A lone tyrosine stands among the leucines, valines and acidic side chains of one surface patch on the HipA N-terminal subdomain 1 domain-containing protein from Methyloceanibacter stevinii. That patch was the target of a 90-residue helical minibinder. All structures and binding effects described here were computed, and none was measured in a laboratory.

Target sequence: MTHEYELHHRETGPLGENDEYWTLVVPDHGVPYVRHQRSWGNPYRGEVKQDPPRDTPVVDFLEGQSFGPVYDALLKRLRELDLGPGA

Starting binder: MSEELREKIERTISALKNPNVSMKEAGSLIKGMSDSELEALATEVEKEIDESIDEATLQLVGRLALIMAASPSNRPLMRRILRHYRRKRQ

Predicted complex (target, then binder):
Amino acid sequence: MTHEYELHHRETGPLGENDEYWTLVVPDHGVPYVRHQRSWGNPYRGEVKQDPPRDTPVVDFLEGQSFGPVYDALLKRLRELDLGPGA
Amino acid sequence: MSEELREKIERTISALKNPNVSMKEAGSLIKGMSDSELEALATEVEKEIDESIDEATLQLVGRLALIMAASPSNRPLMRRILRHYRRKRQ
């Protein structure tokens, strides 16, 4: 079983045509990772293109990043899951 | 290190490696640890990394990092472990 927790969603472009999602993925086996999914619409054709998902192991994500909206959302989500600080 | 502390650390490492133990369950084992107990846990996790970077050890380190990241006071220790992992991976 794999647990997935939405972290952040960002719409950009003048028509909101670019969508980005970040998800914390905690699989039964293997390293937890942050998945970044990006899609882009074509306003002339109503078409949607999607990049292949980009998965970053949490060890690499946390080592390389200590600020920003995805990082802040990750910390907020971790507190909501009641993983708990030390006593 | 006392025998009680060693057993506590061994249980915690086993739980972090076990996919049938949830993040919340594993986190509760860590929640009650003092700063000195967490330091000892970090040292033992670093020894695990030194011995092998297999899938179980990567799961252990990743889950522990998430649990520690939830608390500002644990973040320096979390970063020590992550730097150790990065050095050994290279």

In the starting model, binder L66 on helix 4 nestled among target L24, P32, V58 and L78. Helix 5 lay along target V59 to Q65, while helix 2 reached target D82 and L83. Each mutant was made from the best design so far and compared with it.

## Mutant 1

Q59S, G62L, I67G and R79V were together predicted to be damaging. Binder Q59 had hydrogen-bonded to the backbone of target G30, and binder R79 to that of target L62 and Q65. Serine was probably too short to do the same, and valine has no side-chain donor. The new leucine met target V59, but glycine lost a light touch on target L83 and G84, and the binder shifted. The starting design was kept.

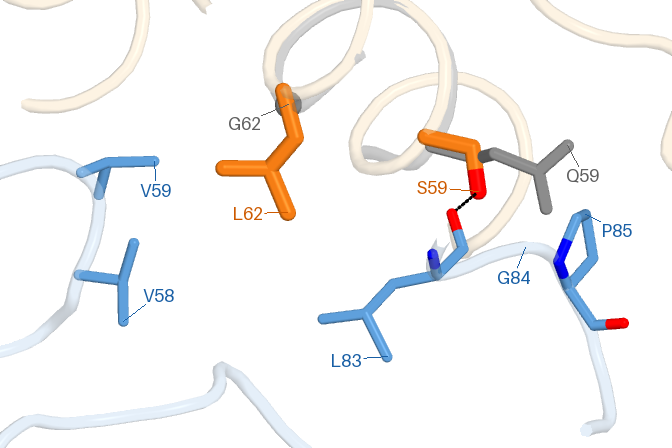
Q59S and G62L near target V58 and V59, with the old binder laid onto the new pose (old side chains gray, new ones orange, target residues blue). Here and below, any dashes link polar atoms that lie close in one sampled model; the text follows the consensus of the predictions, so the two can differ.

## Mutant 2

With L58Y and L66V, the binder was far less likely to bind, by the model. No reliable placement emerged, so new contacts could not be read. Binder L58 had rested on target V31, and L66 had filled the hydrophobic pocket around target L78. A shorter valine may have underfilled that pocket, or tyrosine may have been too bulky.

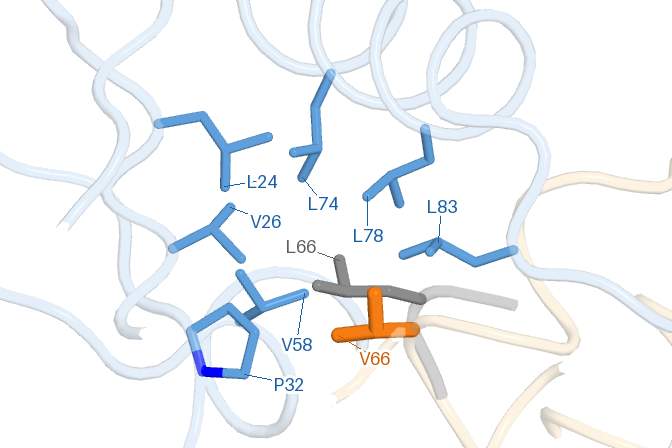
L66V among target L24, P32, V58 and L78.

## Mutant 3

The pair G27A and N74T was predicted to be advantageous. Binder G27 had only grazed target L83, and N74 had only grazed target P85, but alanine and threonine each settled against these neighbours. Both changes added a methyl group, which plausibly suited the nonpolar surface. Elsewhere, binder A70 reached target L83 and binder R79 gained a hydrogen bond to the tyrosine, target Y71, although a few peripheral contacts faded. This became the best design so far.

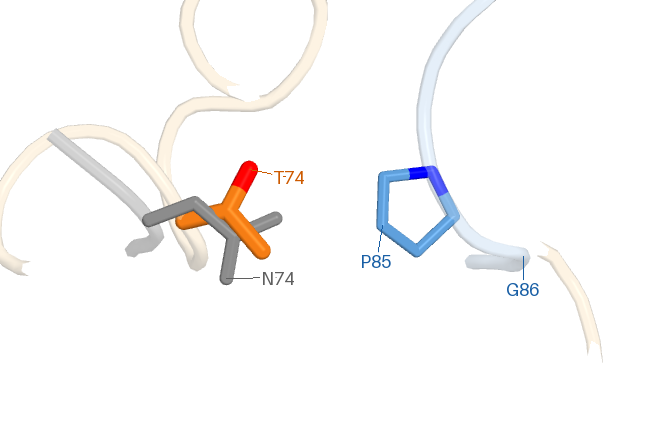
N74T beside target P85 and G86.

## Mutant 4

N20R, E55F, L82Q and R86T were predicted to be severely damaging. Binder L82 had lain across target V59, L62 and E63, whereas the polar glutamine kept only V59. Threonine could not replace the salt bridge from binder R86 to target E63. Neither R20 nor F55 held a lasting contact, so the losses on helix 5 seemed the likelier cause.

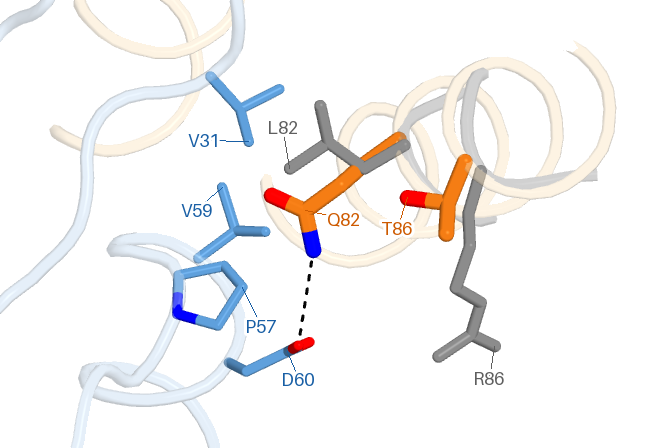
L82Q and R86T near target V59 and D60, with the old binder laid onto the new pose.

## Mutant 5

By the model, Q59R, G62V, A70L and R75M made binding much less likely. The complex was too uncertain to interpret. Binder G62 had sat close to target P32, V58 and V59, and A70 against target L78 and L83, so larger side chains may have crowded both spots. The changes also replaced the glutamine bonded to target G30 and the arginine resting on target L75.

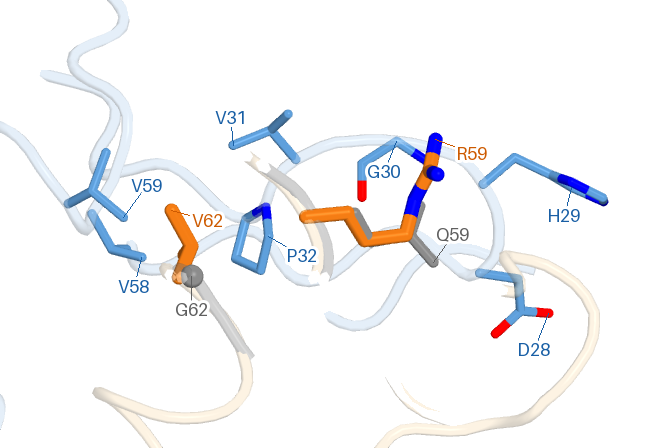
Q59R and G62V near target G30, P32 and V58, with the mutant laid onto the earlier design's pose.

## Mutant 6

Combining K24I, K31H, Q59L and R75S was predicted to be highly damaging. Binder K31 had made a salt bridge with target D82 and hydrogen bonds to the nearby backbone. Histidine, shorter and mostly uncharged, merely leaned on target P85. L59 touched target G30 and V31 without glutamine's hydrogen bond, while I24 and S75 made no stable contact. The added nonpolar contact apparently could not offset these losses.

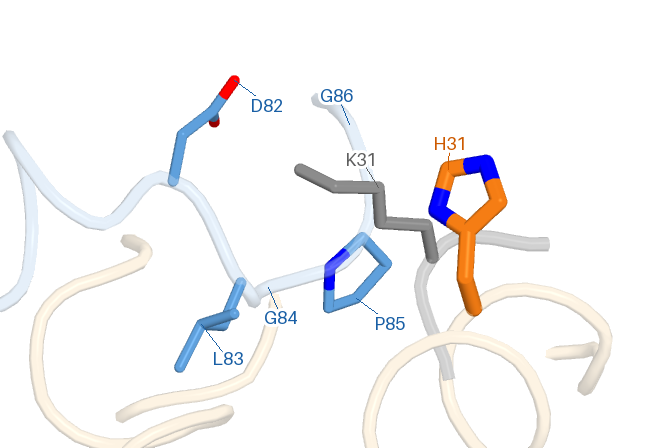
K31H beside target D82, G84 and P85.

## Mutant 7

L38V with L82P left the design far less likely to bind, by the model. Valine pulled back from target P85, where binder L38 had rested. Proline at binder position 82 kept target V59 but lost L62 and E63. Because proline lacks a backbone NH, it may also have distorted helix 5, whose R79 lost its bond to target Y71.

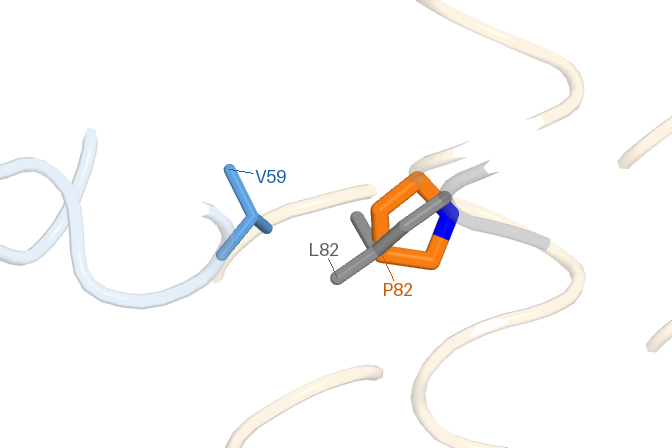
L82P by target V59, with the old binder laid onto the new pose.

## Mutant 8

K8L, L16F, K24S and A27G were predicted to be strongly damaging. Binder positions 8 and 16 stayed clear of the target, and position 24 only brushed it before and after. Restoring glycine at 27 loosened the contact with target L83, which binder A70 also lost. This fitted a useful role for alanine's methyl group, though the helix 1 changes could have disturbed the fold.

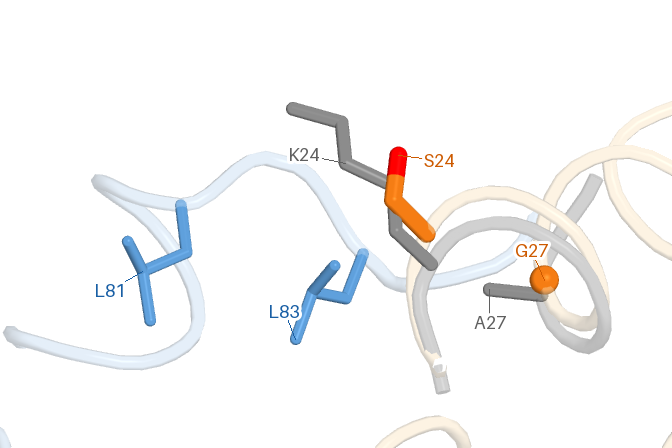
A27G and K24S near target L81 and L83.

## Mutant 9

The model rated the mutant with I67V and R75L less likely to bind. V67 sat more firmly on target G84 than isoleucine had, but L75 gave up arginine's contact with target L75 and only skimmed target Y71. Removing a positive charge near target R79 might have been expected to help, but arginine's long reach perhaps mattered more.

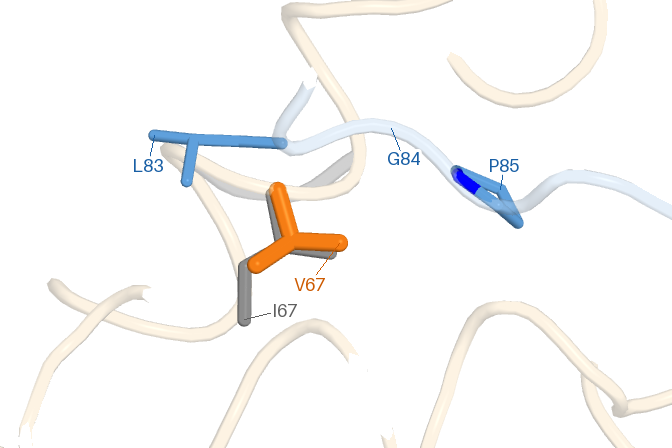
I67V next to target L83, G84 and P85.

## Mutant 10

E48R, M68L, R86K and R89K were predicted to be advantageous as a set. The lysines preserved the arginines' salt bridges, binder K86 with target E63 and binder K89 with target D60. Binder positions 48 and 68 remained off the interface, while K31 traded a backbone hydrogen bond for packing against target L83 and G84. These small differences did not clearly explain the gain. All four changes were carried into the new best design so far.

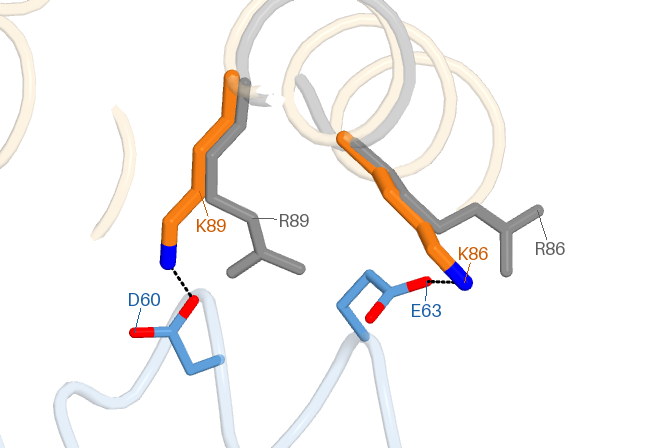
R86K and R89K with target D60 and E63.

## Mutant 11

I9V and L58Y were predicted to be very damaging. Binder position 9 never engaged the target. Tyrosine pressed against target V31 and V59, which leucine had only brushed, but binder V61 lost target V59 and binder L82 lost target E63. The large ring may have displaced its neighbours.

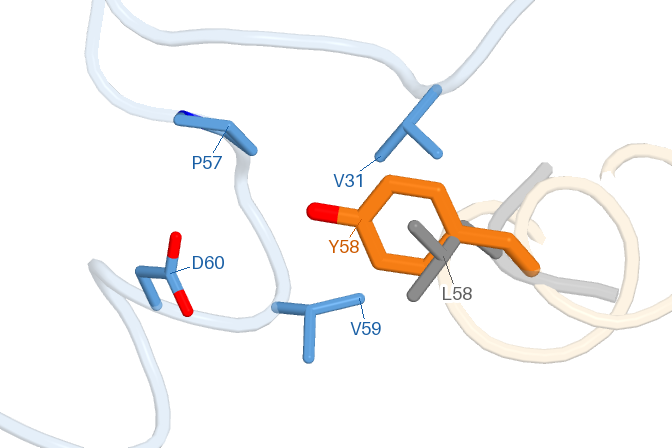
L58Y near target V31 and V59.

## Mutant 12

Pairing G32A with L58Y made binding far less likely, by the model. Binder position 32 stayed out of contact, and tyrosine again lay on target V31 and V59. This time binder L66 lost target L24, L82 lost target E63, and Y85 lost a hydrogen bond to target D60. Though never tested alone, L58Y was the common suspect in three mutants.

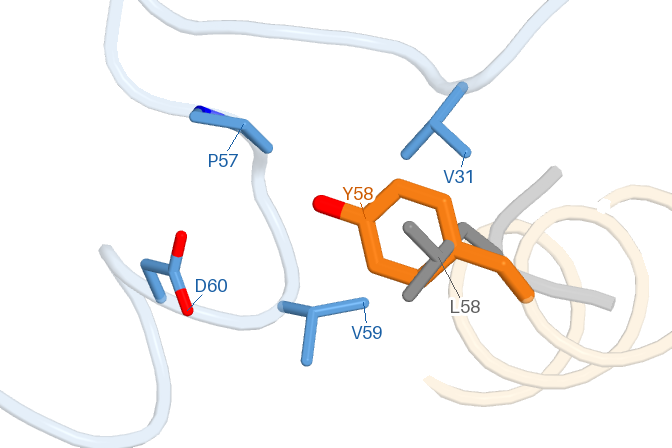
L58Y with target V31, P57, V59 and D60.

## Mutant 13

The prediction for L58M, R75E, R79E and K86M was severely damaging. Binder M58 rested on target V31 and E75 hydrogen-bonded to target Y71, but E79 lost all of arginine's hydrogen bonds. M86 touched target D60 and E63 without a salt bridge. Stripping positive charge from helix 5 probably suited this acidic stretch of the target poorly.

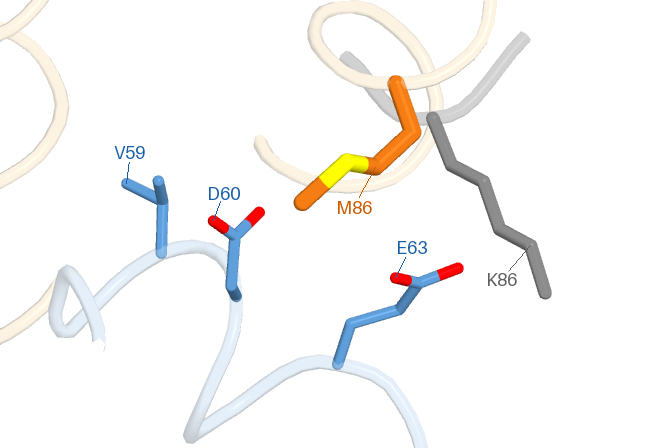
K86M near target V59, D60 and E63.

## Mutant 14

K24M, A65P, R79W and L82G gave a design much less likely to bind, by the model, which found no dependable binding position. Binder K24 and A65 had made only glancing contacts, but proline could have kinked helix 4. Tryptophan was unlikely to reproduce the hydrogen bonds of binder R79, and glycine left no side chain to cover target V59 and L62.

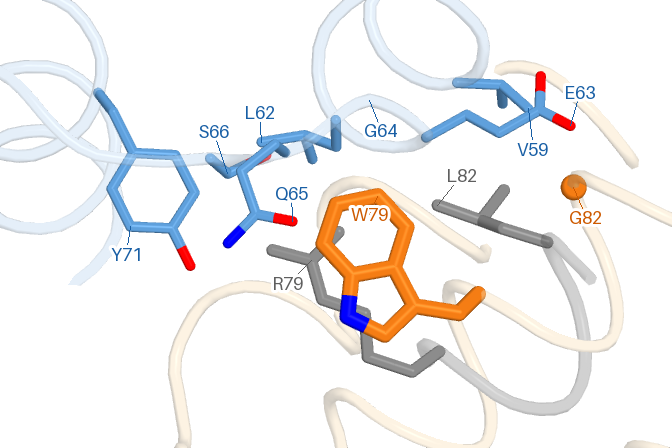
R79W and L82G near target L62, Q65 and Y71.

## Mutant 15

Together, L58N, S71R, L82M and Y85F were predicted to be heavily damaging. With no trustworthy complex, the cause stayed open. Phenylalanine lacked the hydroxyl that linked binder Y85 to target D60, and methionine reshaped the contact with target V59 and L62. Asparagine put a polar group beside target V31, and arginine added bulk near target P85.

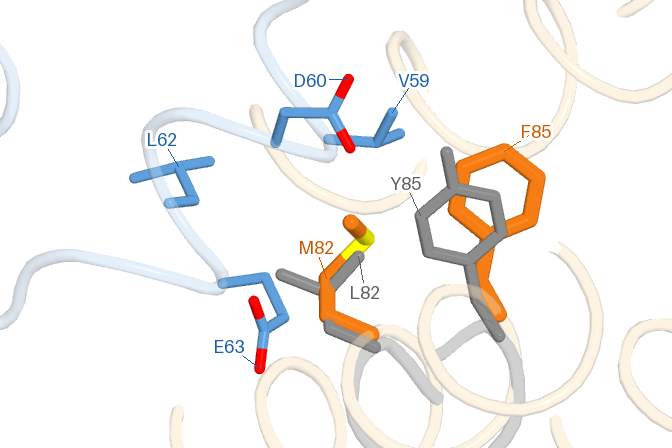
L82M and Y85F near target V59, D60 and L62, with the mutant laid onto the earlier design's pose.

## Mutant 16

By the model, K31M, L58M, I67L and L82T left the binder far less likely to bind. Binder M31 had roughly lysine's length but no charge, and lost both the salt bridge and the hydrogen bond to target D82. The shorter T82 no longer reached target L62. Closer contacts from binder M58 to target V31 and from L67 to target L83 apparently did not compensate.

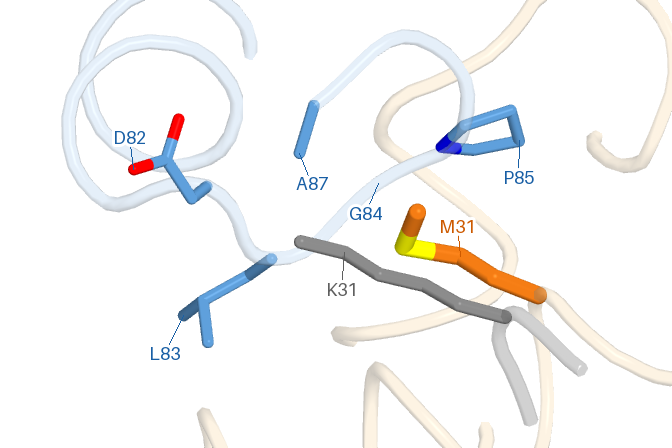
K31M near target D82, G84 and P85.

## Mutant 17

K24R, L66E, S73N and R79M were predicted to be deeply damaging. The binder could not be placed with confidence. Glutamate at binder position 66 would have buried a charge among target L24, P32, V58 and L78, and methionine at 79 could not donate arginine's hydrogen bonds. Binder positions 24 and 73 had made little or no contact.

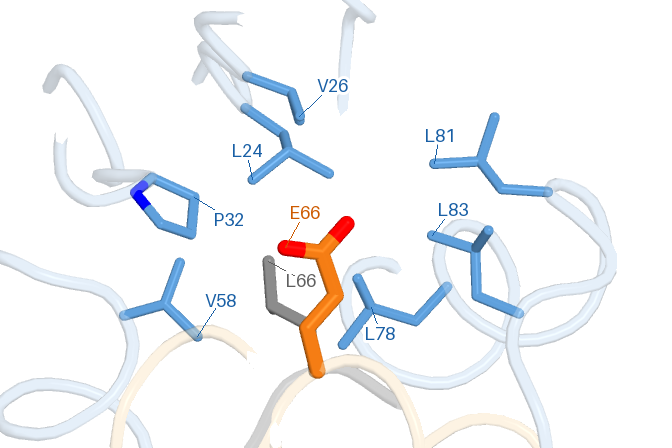
L66E among target L24, P32, V58 and L78.

## What the target wants

Mutant 10 was the best design overall, carrying G27A, E48R, M68L, N74T, R86K and R89K. By the model, it was far more likely to bind than the starting design, and its interface was confidently predicted.

Final binder: MSEELREKIERTISALKNPNVSMKEAASLIKGMSDSELEALATEVEKRIDESIDEATLQLVGRLALILAASPSTRPLMRRILRHYKRKKQ

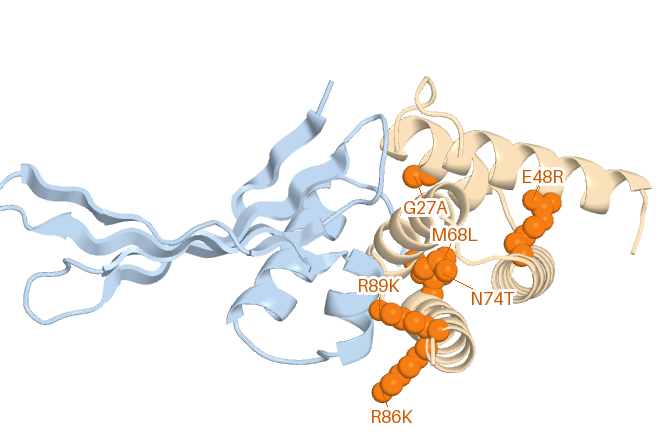
The whole final complex, with the target pale blue, the binder pale orange and side chains that differ from the start as orange spheres.

Because changes always came in groups, the role of each position was inferred. The predictions favored two leucine anchors: binder L66 in the pocket of target L24, P32, V58 and L78, and binder L82 across target V59, L62 and E63. Beside them, they favored small, methyl-bearing side chains, with binder A27 and A70 against target L83 and binder T74 against target P85.

Around this core, the model preferred positive charges facing the target's acids: binder K31 to D82, K86 to E63 and K89 to D60. It also favored hydrogen-bond donors, with binder Q59 reaching the backbone of target G30, binder Y85 reaching target D60, and binder R79 reaching target Y71 and the backbone of L62 and Q65.

The predictions argued against shrinking the leucine anchors or making them polar, removing those charges and donors, or replacing binder R75. They also disfavored tyrosine at binder position 58, added bulk at 62, and proline within the contacting helices.